Engineer: The target is a TerB family tellurite resistance protein from Xanthocytophaga: MATKQTWKTFYQRLAYLYYAIAKADEKIVPEEIARVREIVRKEWVSLETTEDEFGSDAAFQIEIAFDWLVEQKPSAEKALEKFEHFVEEHPDFLTRKLKQRILDTSTSIADSFHGTNKLEERLLERLGTALGK

The starting design is a 64-residue minibinder: EEYDEEEEEREKRFFETAYKFRKELEEKDKRGEEVTIEEYKDEYSDEYIAFFYLFKKRRREYNQ

Co-folded model of the target and the binder:
């Protein structure tokens, strides 16, 4: 059963996932991180109003997670591991609708940076595996 | 590996501190109170100070 804390953690881990996709070429700059943050915020604040019965403040959770990522600058692989850990810890949280939204946003971010490279492709394959595709 | 446990603790503390701090700043903003870093600078970690400057930068962007 999902809790308010589970939703908060989910939003934070979404920031990790999309940071990883964007950082796949390791040349991302702060301005590009801000653009990723806005994309993620728009997609997931919209979903919050229909799917998150607790109202767990997706905009805030995504924002502070990206602030942390800008400060810590983990590798794309380390950031993706954080998201994978959430999926493993909460196997019943992700519905088909959530999984599809996760994949759609990932593709949108990957397309936005014109960064079709080997690491990006590998991270997207890892994401698909983590989601059961 | 085992070092990740310390990083997770710092991460958790950052998220909790950021939440409390942002709520405080939002309440001050609603009351029209000016927010300055001097109220907080000597008591908080570098991560918290960085968050304060990011918060102020985004406020300026939204209030444009």

How does it sit on the target?

Analyst: It has no reliable placement. None of these binders has been made or tested, so all structures and binding effects are predictions. Each mutant is compared with the baseline, the best design so far.

Engineer: The first mutant makes two binder glutamates hydrophobic, with E11M in helix 1 and E47L in helix 3. Neither has a known contact. Do you estimate that this strengthens, weakens or preserves binding?

Analyst: Weakens, by this estimate. The placement remains uncertain, so no contact explains it. Both edits are dropped.

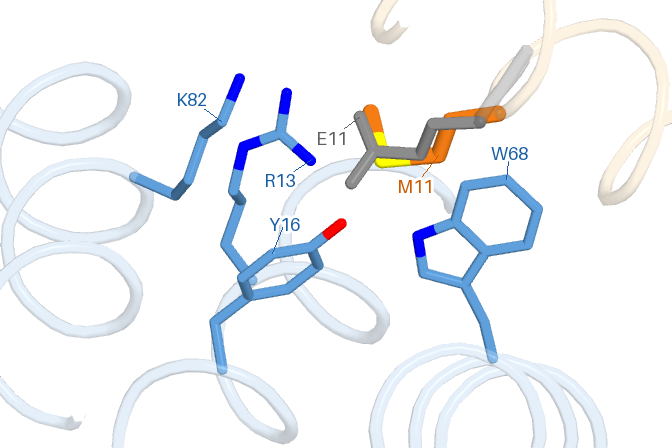
E11M near target R13, Y16, W68 and K82, with the old side chain gray, the new one orange and target residues blue. Each close-up shows one of several predicted models, with close polar atoms joined by dashes; the discussion ignores those that don't recur across predictions.

Engineer: Y19E in helix 1 comes with R59Y in helix 3, again with no old contacts to go on. Does the pair impair binding?

Analyst: No, predicted binding improves. E19 forms a salt bridge with target K8 and a hydrogen bond to target Q61, while Y59 finds no lasting partner. That suggests E19 matters more, though neither edit is isolated. Both enter the baseline.

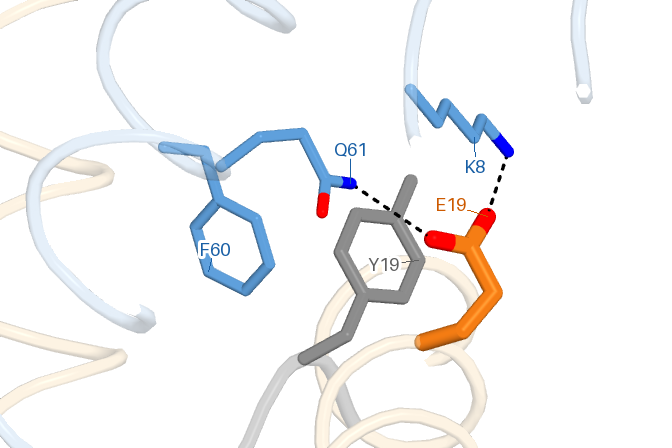
Y19E with target K8, F60 and Q61.

Engineer: In helix 3, F55 rests against target F60 and I64. What is the verdict on F55I: tighter, looser or the same?

Analyst: Much tighter, as modelled, and it is carried forward. I55 keeps both partners, while binder F51 gains contact with target W68 and binder D4 pairs with target K78. The smaller, branched side chain may let the helices seat better on this hydrophobic patch.

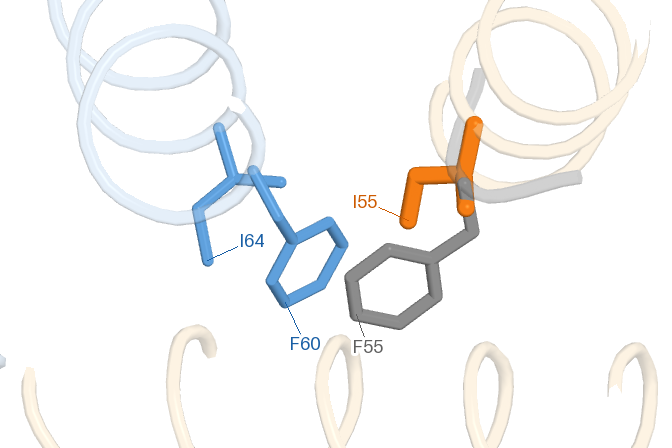
F55I with target F60 and I64.

Engineer: Next are E26P in helix 1 and A50R in helix 3. E26 lies near the like-charged target D57, and A50 has no regular partner. What is your estimate?

Analyst: Much weaker predicted binding, so neither stays. P26 makes no stable contact, and R50 lies against target E71 in a salt bridge. The charges look better, but binder A18 loses target I64. Proline may disrupt helix 1, though the two effects cannot be separated.

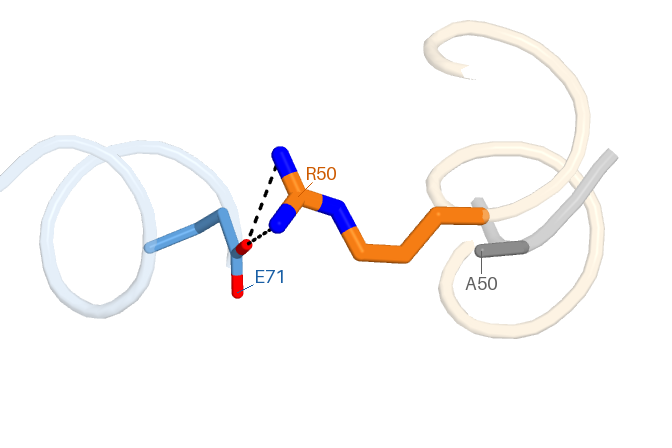
A50R with target E71, the old binder laid onto the new pose.

Engineer: R22 in helix 1 pairs with target D57 and touches target F60. R58 in helix 3 forms salt bridges with target E63 and D67, near the positive target R37. Do R22M and R58Y together impair binding?

Analyst: Yes, severely, in the prediction. M22 still touches target F60, and Y58 meets target E63 and hydrogen-bonds to target R37. The arginines' salt bridges are gone, a likely cost on this acidic surface. The baseline stands.

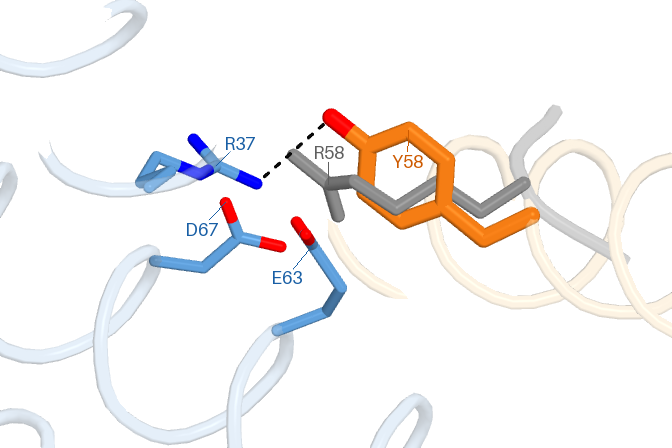
R58Y in the double mutant, with target R37, E63 and D67.

Engineer: And R58Y alone, replacing that partner of target E63 and D67: tighter, looser or the same?

Analyst: Much looser, as computed, so it is dropped. Y58 lies against target E63 but cannot pair with its charge. This edit is enough for a large loss, probably because the two acids favor a positive neighbor.

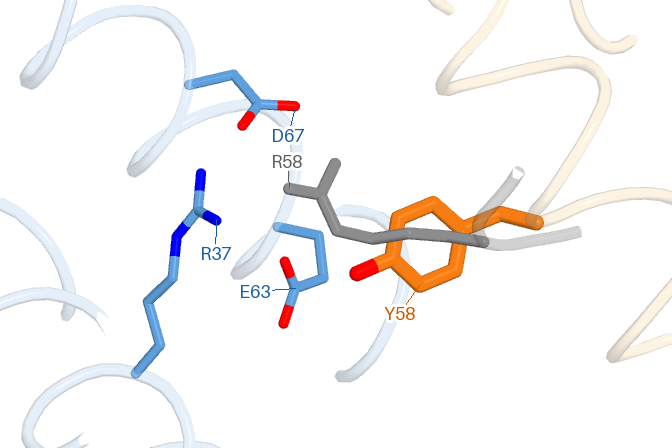
R58Y alone, with target R37, E63 and D67.

Engineer: A18 in helix 1 touches target I64. Would you expect A18I to strengthen, weaken or preserve binding?

Analyst: Weaken, by this estimate. I18 reaches target F60 as well as I64, but binder F14 and I55 both lose target I64. The extra bulk seems to crowd its neighbors off the patch, so alanine stays.

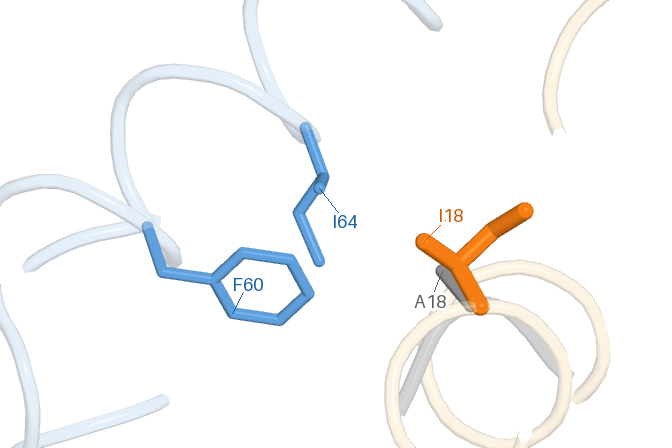
A18I with target F60 and I64.

Engineer: K23E changes a helix 1 lysine with no consistent contact, and comes with R58Y at the arginine bridging target E63 and D67. Is binding impaired?

Analyst: Yes, predicted binding falls sharply. E23 finds no partner either. Y58 lies against target A59, F60 and E63 and hydrogen-bonds to the F60 backbone, which apparently cannot replace the salt bridges. Neither edit is kept.

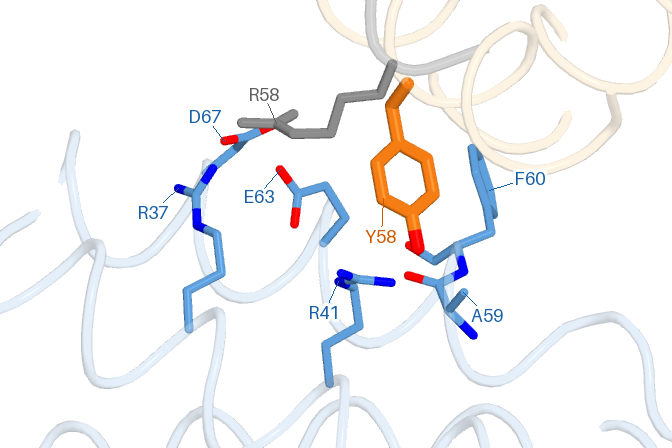
R58Y with target R37, R41, A59, F60, E63 and D67.

Engineer: In helix 1, E8 pairs with target K82, and E19 with target K8 while also bonding to target Q61. Your verdict on E8I with E19L?

Analyst: Far looser in the model, and the binder shifts. I8 has no lasting contact, while L19 touches target K8 and Q61 without the polar bonds. Losing both lysine pairings is a plausible cause, with each edit's share unknown. The glutamates stay.

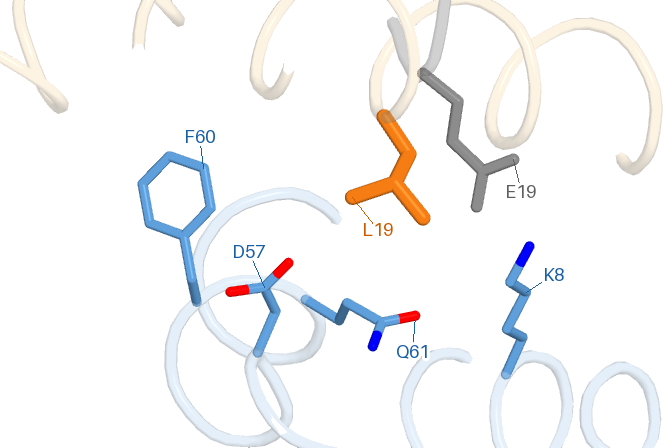
E19L with target K8, D57, F60 and Q61.

Engineer: I55 sits on target F60 and I64. What is your best estimate for I55V?

Analyst: Binding is predicted to weaken greatly. V55 touches the same pair, but binder A18 loses target I64 and binder E11 loses its salt bridge to target R13. With phenylalanine also worse, I infer a narrow size preference. Isoleucine remains.

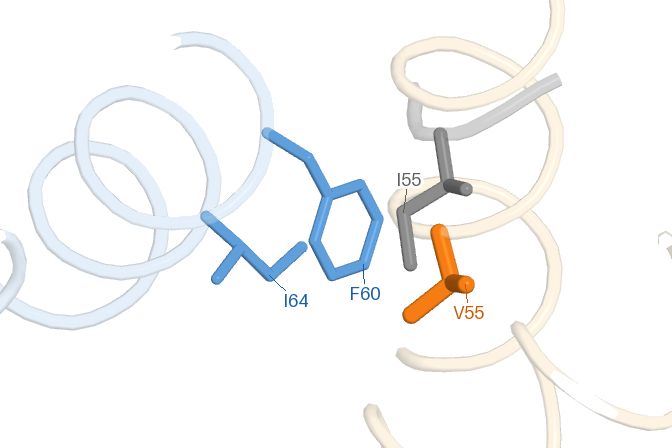
I55V with target F60 and I64.

Engineer: R22K keeps the charge that pairs with target D57, beside target F60. Does it impair binding?

Analyst: Yes, modelled binding is impaired, so R22 stays. K22 retains both contacts, although binder Y62 loses its hydrogen bond to target E63. Arginine's broad, flat tip may fit better, but the local contacts do not explain the difference.

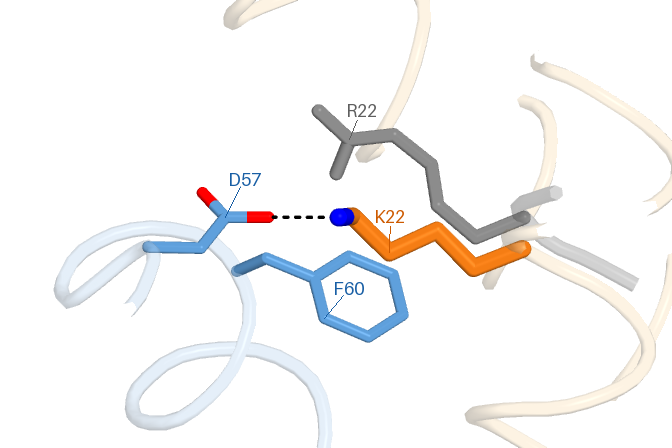
R22K with target D57 and F60.

Engineer: F14 in helix 1 nestles against target I64 and W68. Is F14Y tighter, looser or the same?

Analyst: Looser, by prediction, and it is set aside. Y14 keeps both partners and hydrogen-bonds to the target I64 backbone, but binder R10, E11 and A18 each lose an interaction. Accommodating the hydroxyl may disturb the rest of the helix face.

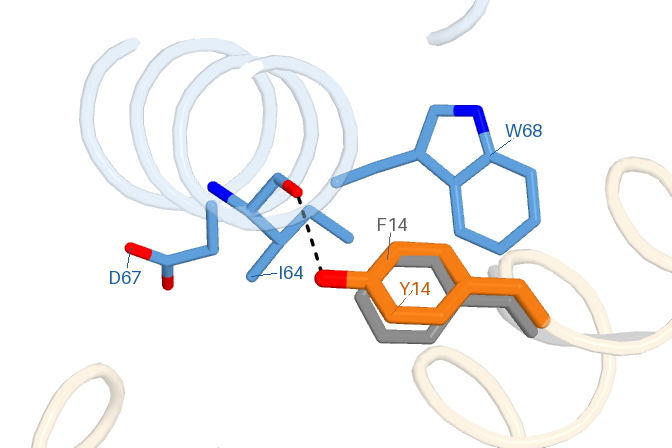
F14Y with target I64, D67 and W68.

Engineer: Y62 in helix 3 touches and hydrogen-bonds to target R41 and E63. Does Y62L strengthen, weaken or preserve binding?

Analyst: Weakens, by this estimate. L62 contacts target A59 and F60 instead, and binder R58 loses its salt bridge to target E63. Tyrosine's reach and polar tip probably suit this charged edge better. The baseline is unchanged.

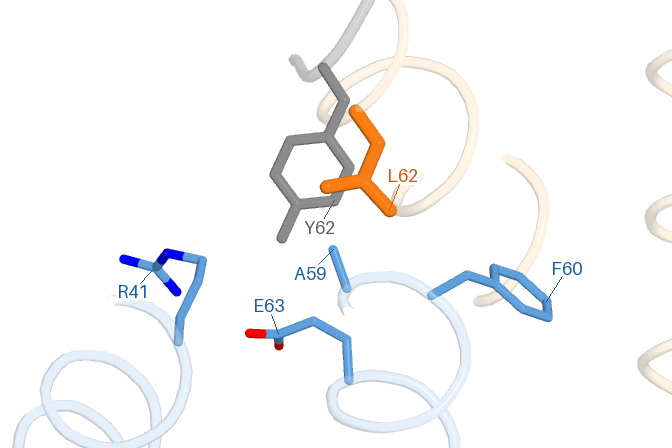
Y62L with target R41, A59, F60 and E63.

Engineer: R10 in helix 1 lies on target W68 and hydrogen-bonds to target Q72, while I55 covers target F60 and I64. Does R10N with I55A impair binding?

Analyst: Yes, the computed loss is large. N10 only grazes target W68, and A55 scarcely reaches target F60 and I64. Both seem too short, though neither can be blamed alone. Both are discarded.

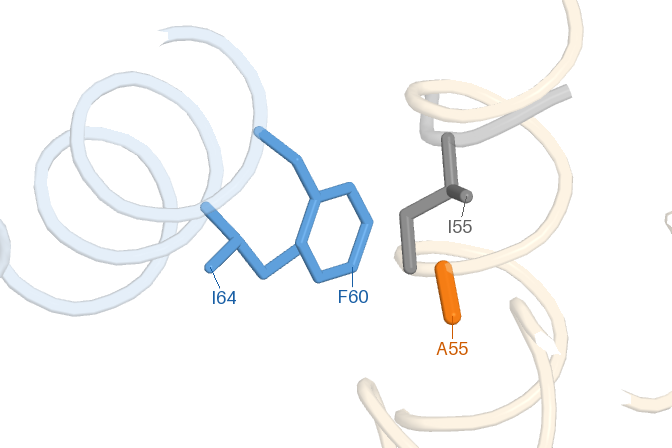
I55A with target F60 and I64.

Engineer: E19 engages target K8 and Q61, and F51 in helix 3 rests on target D67, W68 and E71. What is the verdict on E19P with F51Y?

Analyst: Much looser, as predicted, so neither is adopted. The binder moves, putting P19 on target I64 and Y51 on target I33, A34 and V70. Proline removes a salt bridge and may bend the helix, but the added hydroxyl could also contribute.

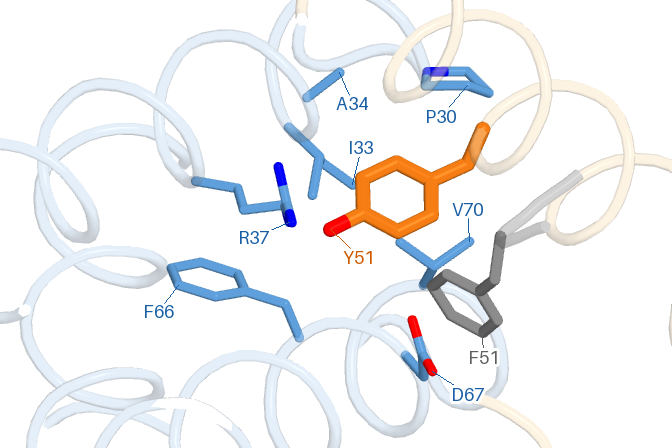
F51Y with target residues including I33, A34, D67 and V70, the old binder laid onto the new pose.

Engineer: L54 in helix 3 just brushes target D67. Your estimate for L54K?

Analyst: It strengthens predicted binding and joins the baseline. K54 still only brushes target D67, and binder D4 loses its salt bridge to target K78, so the contacts do not explain the gain. A positive charge may simply suit the acidic surroundings.

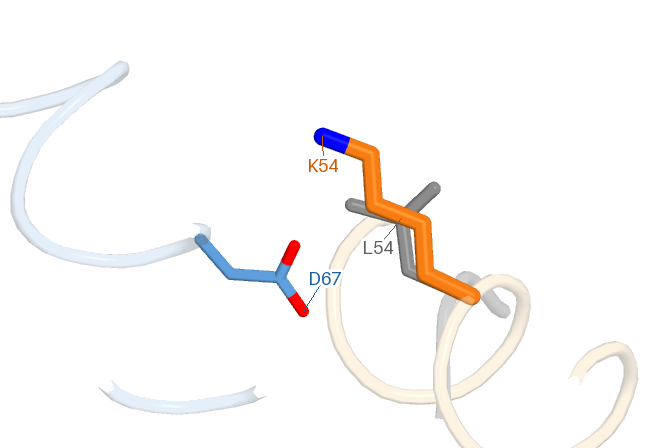
L54K with target D67.

Engineer: In this baseline, Y62 leans on target R41. Does Y62F impair binding?

Analyst: Yes, binding is expected to suffer, so tyrosine stays. F62 leaves target R41 for target A59, F60 and E63. Leucine behaves similarly, suggesting that the hydroxyl helps keep the side chain by that arginine.

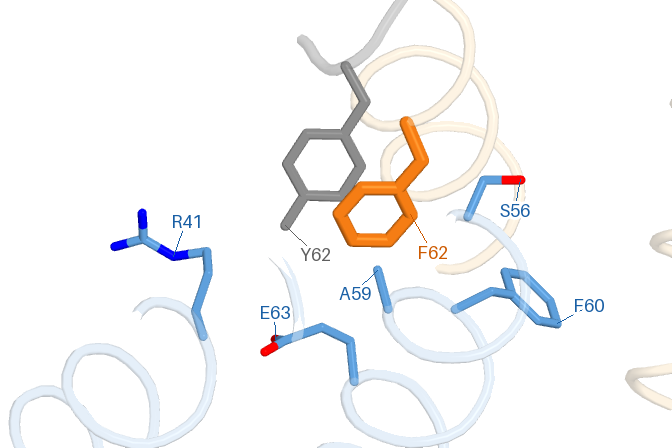
Y62F with target R41, S56, A59, F60 and E63.

Engineer: Which design is best overall?

Analyst: The one carrying Y19E, L54K, F55I and R59Y. It has a confidently modelled interface and far better predicted binding than the start: EEYDEEEEEREKRFFETAEKFRKELEEKDKRGEEVTIEEYKDEYSDEYIAFFYKIKKRYREYNQ

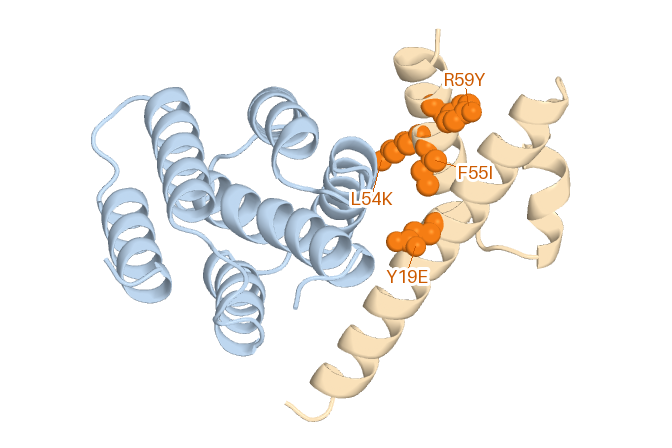
The final complex, with the target pale blue, the binder pale orange and side chains that differ from the start as orange spheres.

Engineer: What does this target want from a binder?

Analyst: The predictions favor a closely fitted hydrophobic center, with binder F14, F15, A18, F51 and I55 covering the patch around target F60, I64 and W68. Size matters there: alanine beats isoleucine at 18, isoleucine beats phenylalanine and valine at 55, and the ring at 14 does better without a hydroxyl.

Around that center, they favor complementary charges. Binder R22 and R58 meet target D57, E63 and D67, with lysine preferred to leucine nearby at binder position 54. Binder E8, E11 and E19 meet target K82, R13 and K8. At the edges, binder R10 reaches target W68 and Q72, and binder Y62 rests on target R41.

They argue against trading salt bridges for uncharged contacts and against overfilling or underfilling the center. Prolines in helix 1 also look risky, although they appear only alongside other edits. An added contact is worth judging by what its neighbors lose.